Nanobody variants against a Bacteroidales lipocalin-like domain-containing protein

The target is a lipocalin-like domain-containing protein from Bacteroidales: MTAKRLFNTILATIALTTLASCEIETSDNGDFDGFWHLERVDTLATGGTLDLSKKRVFWGVQYKLISVRDVDKDKQHGYYLRFKQTSDKIVTHTPYKDNWHQDKGDNGGDHPIDDPKQLAPYGINNLEEEFVKEKLNGGQMILRSKTLRLKFKRF

The starting nanobody, numbered sequentially like the target, is: EVQLVESGGGVVQPGRSLRLSCAASGFTFSDSALHWVRQAPGKGLEWIGNIFPFNFAAYNPSLKSLVTISRDDSTNTLYLQMNSLRAEDTAIYYCARTKRFFGSRGGNFDSWGKGTLVTVSS

In silico complex, binder last:
């Protein structure tokens, strides 16, 4: 077998494996992926409730990011968070104030936030927040942190 | 019939900006999640990002500082703004729709445009 034939055989094998791996990698977060309307926040310690069913507060989940925003109060810019997902938990972390999702220096770019109170309107009380998945399916999501229970409907 | 038609591609110099458009018809645009995907020569498909209703966008983290996705529900148009273009941004750019927005795994696109070619060359 000539070196050219061996090289062509190897090249054809590499091409076949690359074609098999050409599928789009967009998101693989299961039922967590999607656009979620935050309808209610319960405070576990007091039993208090906040009814958000008539407000437009959303979590948008795709790929490695959660986008949170109150459509009426945050104009065009809300917050992004990264997250980790296990079978029973979502852990949000590394929050940024969205500033056109750019990483530019000076006056531009998304800015890391260091005050978790900025996330409170979206049901997140810590810069790193652990949520137990109490319910997650194609229409509903219930997440419980140490302090809150969040109830969502898929939009 | 669902239609997605990309436009705005062409030859641009490195460092310049370019805005692509995707005209949509045949479905309820305002309720849909829409995506931008690209394919560079000899490479696989690369997801750029998507946009939910109300201009909620999510981005491929490796590209998020370079691109902005927006939508105009009054004209059924999806946009991709690209800044500081580099030679590696040369690709065919597609817009796409997912039929099952809720609970779906990623990568399940049911409608695609034909693409628009962007060539970044000095």
């Amino acid at each position: 077998m000539t070196a050219k034939r061996l090289f062509n055989t190897i090249l054809a094998t590499i091409a076949l494996t690359t074609l098999a791996s050409c599928e789009i990698e967009t998101s693989d977060n299961g039922d967590f992926d999607g656009f979620w309307h935050l309808e209610r926040v319960d405070t576990l310690a007091t039993g208090g409730t906040l009814d958000l069913s008539k407000k437009r507060v959303f979590w948008g989940v795709q790929y490695k990011l959660i986008s949170v925003r109150d459509v009426d109060k945050d104009k065009q810019h809300g917050y992004y968070l990264r997250f980790k997902q296990t079978s029973d938990k979502i852990v949000t972390h590394t929050p940024y104030k969205d500033n056109w999702h750019q990483d530019k220096g000076d006056n531009g770019g998304d800015h890391p936030i260091d005050d978790p109170k900025q996330l409170a309107p979206y049901g997140i009380n810590n810069l790193e927040e652990e949520f137990v998945k109490e319910k997650l399916n194609g229409g509903q999501m219930i997440l419980r942190s140490k302090t809150l229970r969040l109830k969502f409907k898929r939009f | 019939e669902v239609q997605l038609v990309e436009s705005g591609g062409g030859v641009v110099q490195p460092g310049r900006s370019l805005r692509l458009s995707c005209a949509a018809s045949g479905f309820t645009f305002s309720d849909s999640a829409l995506h931008w995907v690209r394919q560079a020569p000899g490479k696989g498909l690369e997801w750029i990002g998507n946009i939910f209703p109300f201009n909620f966008a999510a981005y491929n983290p490796s590209l998020k500082s370079l691109v902005t996705i927006s939508r105009d529900d009054s004209t059924n148009t999806l946009y991709l703004q690209m800044n500081s273009l580099r030679a590696e941004d040369t690709a065919i750019y597609y817009c796409a729709r997912t039929k099952r927005f809720f609970g779906s795994r990623g990568g399940n696109f049911d409608s695609w445009g034909k693409g628009t070619l962007v060539t970044v060359s000095s």

All structures and effects here are computed predictions, with no laboratory measurement behind them.

What does Phe52Val do in the binder's CDR2, where the ring lies against target Gly34, Phe35, Gly60, Val61 and Gln62? It is predicted to impair binding severely, and no reliable binding arrangement emerges. Valine is probably too short to cover this patch, whose glycines let a flat ring come close.

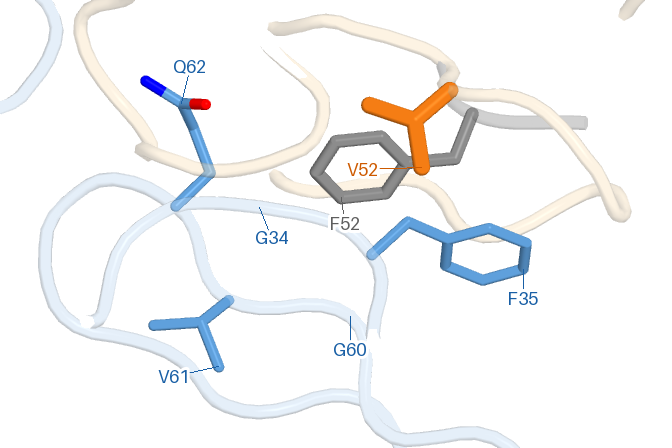
Phe52Val overlaid on the earlier pose, with the old side chain gray, the new one orange, and target Gly34, Phe35, Gly60, Val61 and Gln62 blue. In every panel, a dashed line is a polar contact in that particular model; the text goes by what most predictions agree on, which may be fewer bonds.

What about Asn55Glu, at a CDR2 residue that only grazes target Arg69? The mutation is computed to be highly unfavorable. The binder cannot be placed with confidence, although glutamate might be expected to suit a nearby arginine, and the contacts do not explain why.

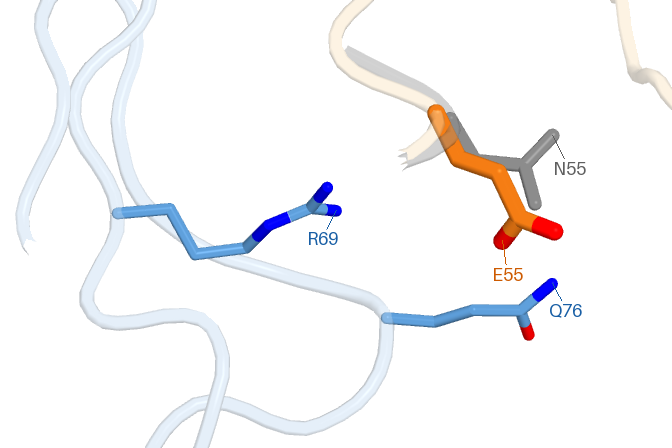
Asn55Glu overlaid on the earlier pose, near target Arg69 and Gln76.

How does Ala58Met fare, where the CDR2 alanine rests on target Gln62? It is predicted to improve binding greatly, and this becomes the working design. Methionine keeps Gln62 and adds target Gly60, Val61, Leu65, Ile66 and Ser67. Its flexible, nonpolar chain likely fills space over these strands that alanine leaves empty.

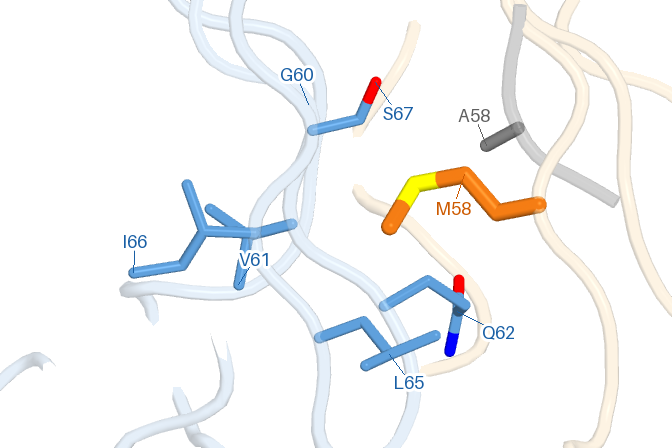
Ala58Met with target Gly60, Val61, Gln62, Leu65, Ile66 and Ser67.

What follows from Phe56Ile, replacing a CDR2 ring that touches target Phe35, Phe58, Ser67, Arg69 and Val71? Predicted binding is much impaired relative to the working design. Isoleucine retains target Phe35, Phe58 and Arg69 but loses Ser67 and Val71, and hydrogen bonds to target His101 and Arg154 disappear elsewhere. A smaller, branched side chain apparently cannot span this site.

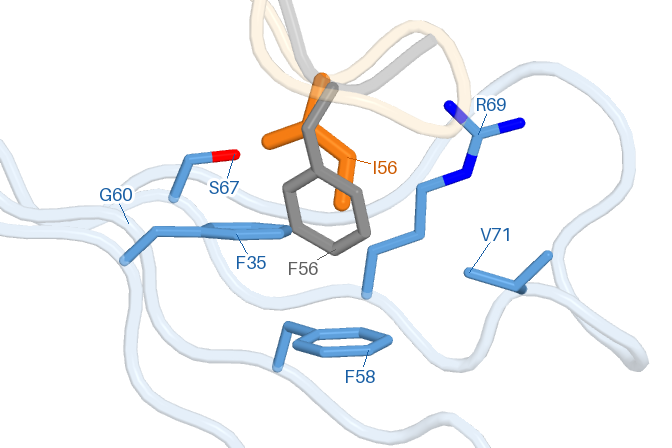
Phe56Ile among target Phe35, Phe58, Ser67, Arg69 and Val71.

And Phe102Ser in CDR3, where the phenylalanine meets target Gly138 and Arg154? It is computed to be roughly neutral and is not kept. Serine finds no lasting partner, which suggests that the ring's contacts contribute little.

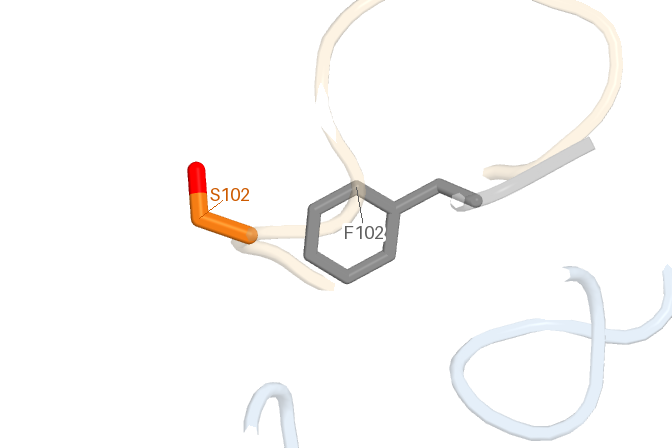
Phe102Ser, with the old binder overlaid on the new pose and no target residue close enough to draw.

What happens with Ala57Leu/Phe101Gly/Phe102Ser/Gly106Arg? In the working design, binder Ala57 has no stable contact, Phe101 touches target Phe35 and Phe155 and bonds through its backbone to Arg154, Phe102 meets target Gly138 and Arg154, and Gly106 skims target Glu23 and Ser27. The combination is computed to be favorable, and all four mutations are carried forward.

The binder shifts, and its Leu57 backbone hydrogen-bonds to target Tyr80, as alanine's does in the starting design. Gly101 brushes target Gly138 and Arg154, Ser102 stays free, and Arg106 lightly meets target Ile24, Ser27, Asp28 and Gly30. Shedding two rings may let CDR3 settle differently, but no single mutation can be credited.

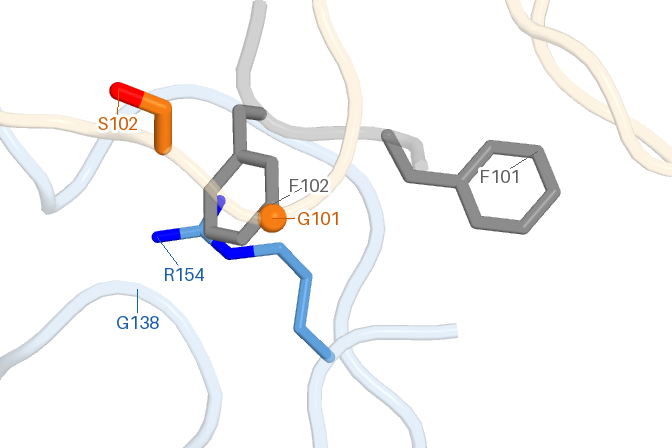
Phe101Gly/Phe102Ser near target Gly138 and Arg154, with the old binder overlaid on the new pose.

What is the effect of Pro53Lys, where the CDR2 proline sits against target Phe35 and Phe155? It is predicted to impair binding sharply. Lysine keeps only Phe155, the binder moves, and its Phe52 leaves target Gly60 and Val61. Proline probably both shapes the loop and suits these aromatic neighbors better than a charged chain.

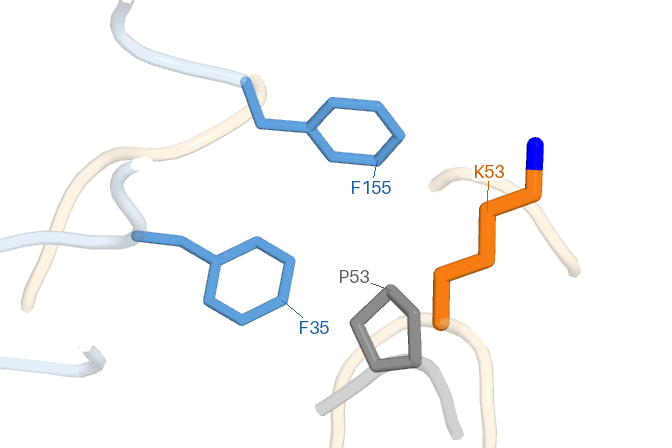
Pro53Lys beside target Phe35 and Phe155.

How does Asn50Gln/Met58Gly/Gly103Asp/Phe109Leu compare? Binder Asn50 touches target Gln62, Met58 covers target Gln62, Leu65, Ile66, Ser67 and Tyr80, Gly103 grazes target Asp31 and Gly138, and Phe109 meets target Ile24. This design is computed to be very unfavorable. In a shifted pose, Gln50 still rests on target Gln62, Gly58 hardly reaches it, and Asp103 and Leu109 have no settled contacts. Losing the methionine's packing is a plausible cause, though it is not isolated here.

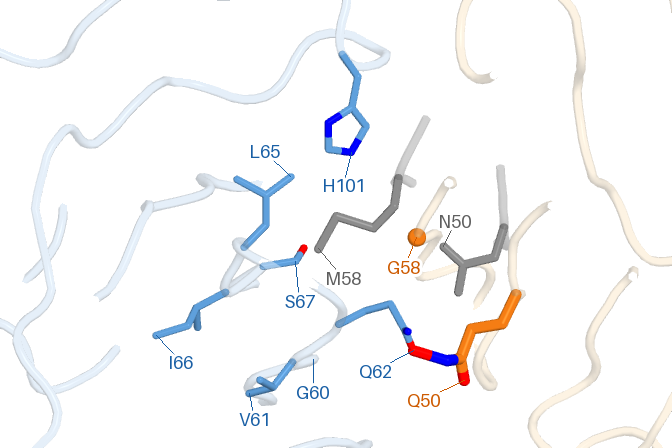
Asn50Gln/Met58Gly with target residues including Gln62, Leu65, Ile66 and Ser67.

What comes of Phe52Asn/Pro53Met/Leu57Arg/Gly107Tyr? Binder Phe52 covers the target patch around Gly34 and Gly60, Pro53 meets target Phe35 and Phe155, Leu57 bonds to target Tyr80, and Gly107 brushes target Thr26. Together they are predicted to impair binding.

As the binder repositions, Asn52 and Met53 merely graze target Phe35 and Lys75, respectively. Arg57 keeps the backbone bond and reaches target Trp100 and His101, but lies near the like-charged Arg69. Tyr107 hydrogen-bonds to target Gln62. These additions seemingly cannot repay the lost CDR2 packing.

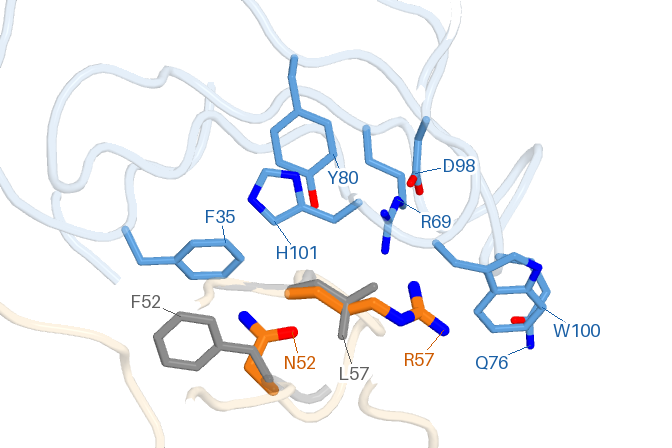
Phe52Asn/Leu57Arg near target Phe35, Arg69, Tyr80, Trp100 and His101, with the old binder overlaid on the new pose.

What does His35Leu do in CDR1, where the histidine just reaches target Gln62? Predicted binding is essentially unchanged, so the working design keeps histidine. Leucine makes no persistent contact. The pose adjusts, with binder Asn50 gaining a hydrogen bond to target Gln62 while Phe52 loses some packing, and such exchanges may cancel out.

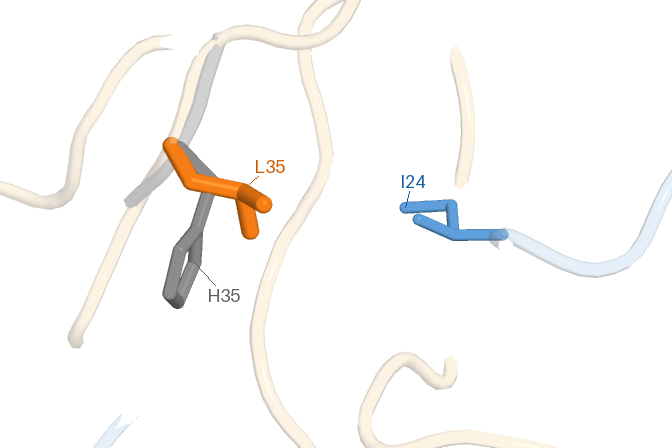
His35Leu and target Ile24, with the old binder overlaid on the new pose.

How about Asn55Asp, at the binder residue skimming target Arg69? The computed effect is neutral, and the mutation is not adopted. Aspartate touches Arg69 just as lightly, while binder Arg106 gains a salt bridge to target Glu23. Negative charge alone therefore seems not to explain the glutamate result; its extra length or the earlier sequence background may matter.

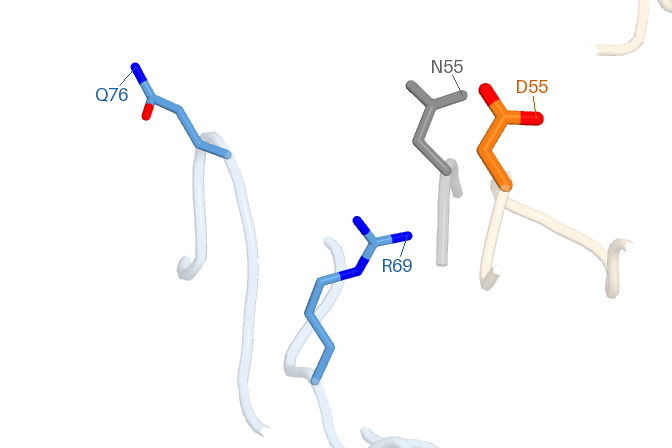
Asn55Asp near target Arg69 and Gln76.

Where does Met58Tyr lead, given the methionine's contacts with target Gln62, Leu65, Ile66, Ser67 and Tyr80? It is computed to be unfavorable. Tyrosine hydrogen-bonds to target Ser67 and the Gly60 backbone but gives up Ile66 and Tyr80, and binder Tyr59 parts from target His101 as the pose shifts. The rigid ring probably fits less easily than pliable methionine.

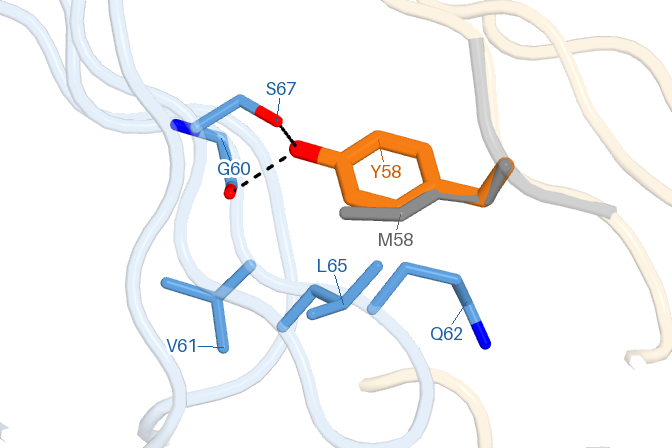
Met58Tyr near target Gly60, Gln62, Leu65 and Ser67, with the old binder overlaid on the new pose.

What about Gly103Ser, where CDR3 passes lightly over target Asp31 and Gly138? It is predicted to improve binding and joins the working design. Serine hydrogen-bonds to the backbone of target Gly30 and Asp33, and binder Ser104 gains a backbone-to-backbone bond with Asp33. The small hydroxyl side chain likely anchors CDR3 to this target loop without crowding it.

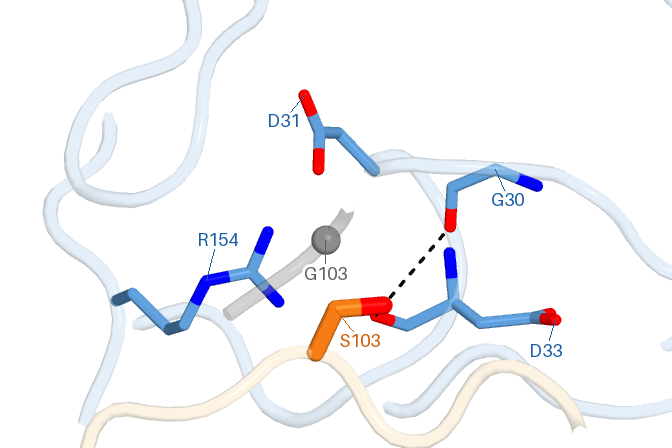
Gly103Ser near target Gly30, Asp31, Asp33 and Arg154, with the old binder overlaid on the new pose.

How does Phe56Arg fare in place of the ring contacting target Phe35, Phe58, Ser67, Arg69 and Val71? The computed effect is strongly unfavorable. Arginine hydrogen-bonds to target Ser67, Tyr80 and the Gln76 backbone and forms a salt bridge with Asp98. However, it abandons target Phe35, Phe58 and Val71 and brings positive charge near Arg69. As with isoleucine, incomplete coverage of the nonpolar site is the likely cost.

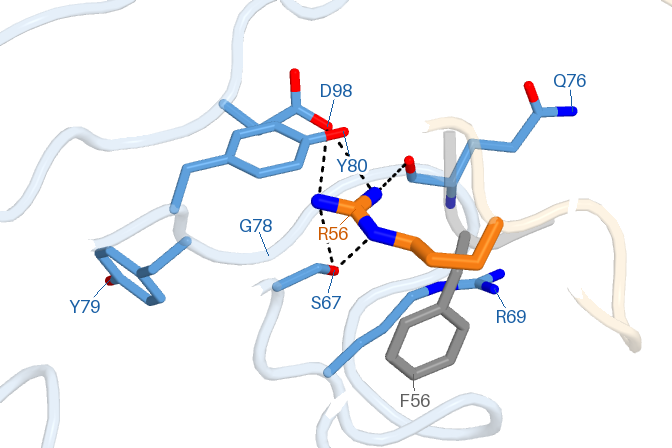
Phe56Arg among target Ser67, Arg69, Gln76, Tyr80 and Asp98.

What results from Asn55Asp/Gly101Phe/Ser103Lys/Ser104Val? Binder Asn55 grazes target Arg69, while hydrogen bonds link Gly101 to target Phe155, Ser103 to target Gly30 and Asp33, and Ser104 to target Asp33, Gly34 and Gln62. The set is predicted to impair binding greatly. None of the new residues holds a contact, the pose changes, and binder Arg105 loses its salt bridge to target Asp28. Bulkier side chains may keep CDR3 from the target backbone, though their separate effects are unknown.

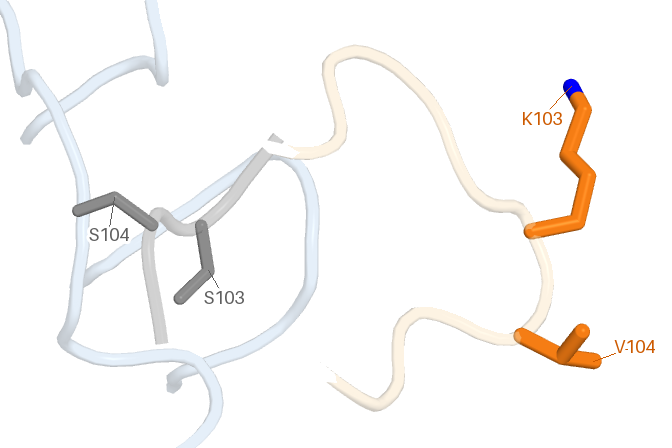
Ser103Lys/Ser104Val, with the old binder overlaid on the new pose and no target residue near enough to show.

What happens with Asn50Thr/Pro53Ala/Arg100Asn/Ser103Thr? Binder Asn50 hydrogen-bonds to target Gln62, Pro53 touches target Phe35 and Phe155, Arg100 leans on target Phe155, and Ser103 bonds to target Gly30 and Asp33. The design is computed to be unfavorable. With the binder displaced, Thr50 scarcely reaches target Gln62, Ala53 keeps only target Phe155, and Asn100 and Thr103 lack stable partners. Several small losses of fit may add up.

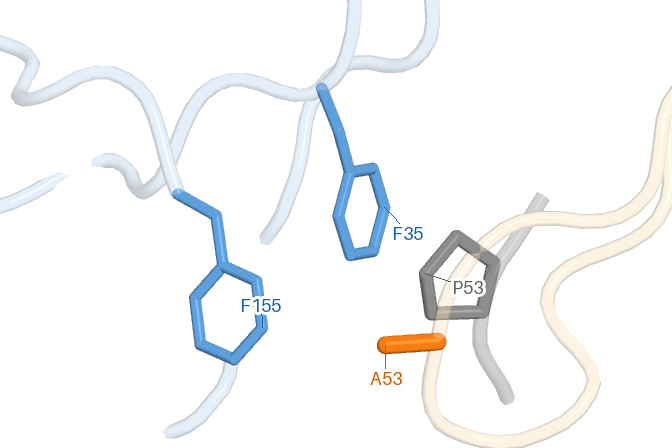
Pro53Ala beside target Phe35 and Phe155.

Which design ranks highest overall? It carries Ala57Leu/Ala58Met/Phe101Gly/Phe102Ser/Gly103Ser/Gly106Arg, has a confidently modelled interface, and is predicted to bind far better than the start: EVQLVESGGGVVQPGRSLRLSCAASGFTFSDSALHWVRQAPGKGLEWIGNIFPFNFLMYNPSLKSLVTISRDDSTNTLYLQMNSLRAEDTAIYYCARTKRGSSSRRGNFDSWGKGTLVTVSS

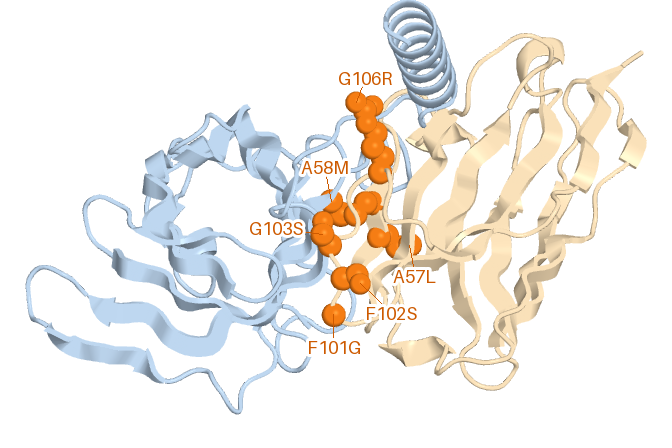
The whole final complex, with the target pale blue, the binder pale orange, and side chains that differ from the start as orange spheres.

What does this target want from a binder? The predictions favor a nonpolar CDR2 core: Phe52 and Phe56 around target Phe35, compact Pro53 against target Phe35 and Phe155, and flexible Met58 over target Leu65, Ile66 and Ser67. Binder Trp47 and Phe54 also pack against the target, but are never varied. In CDR3, the predictions favor small residues that hydrogen-bond to the target backbone, notably Ser103, accompanied by Gly101 and Ser104, with Arg105 and Arg106 modelled in salt bridges to target Asp28.

Binder positions 35 and 102 appear tolerant, and position 55 accepts aspartate, although glutamate fares badly. The predictions argue against shrinking the rings at 52 and 56, placing positive charge at 53 or 56, putting a tiny residue or tyrosine at 58, and crowding 103 and 104. In these designs, new polar contacts do not make up for lost nonpolar packing in CDR2.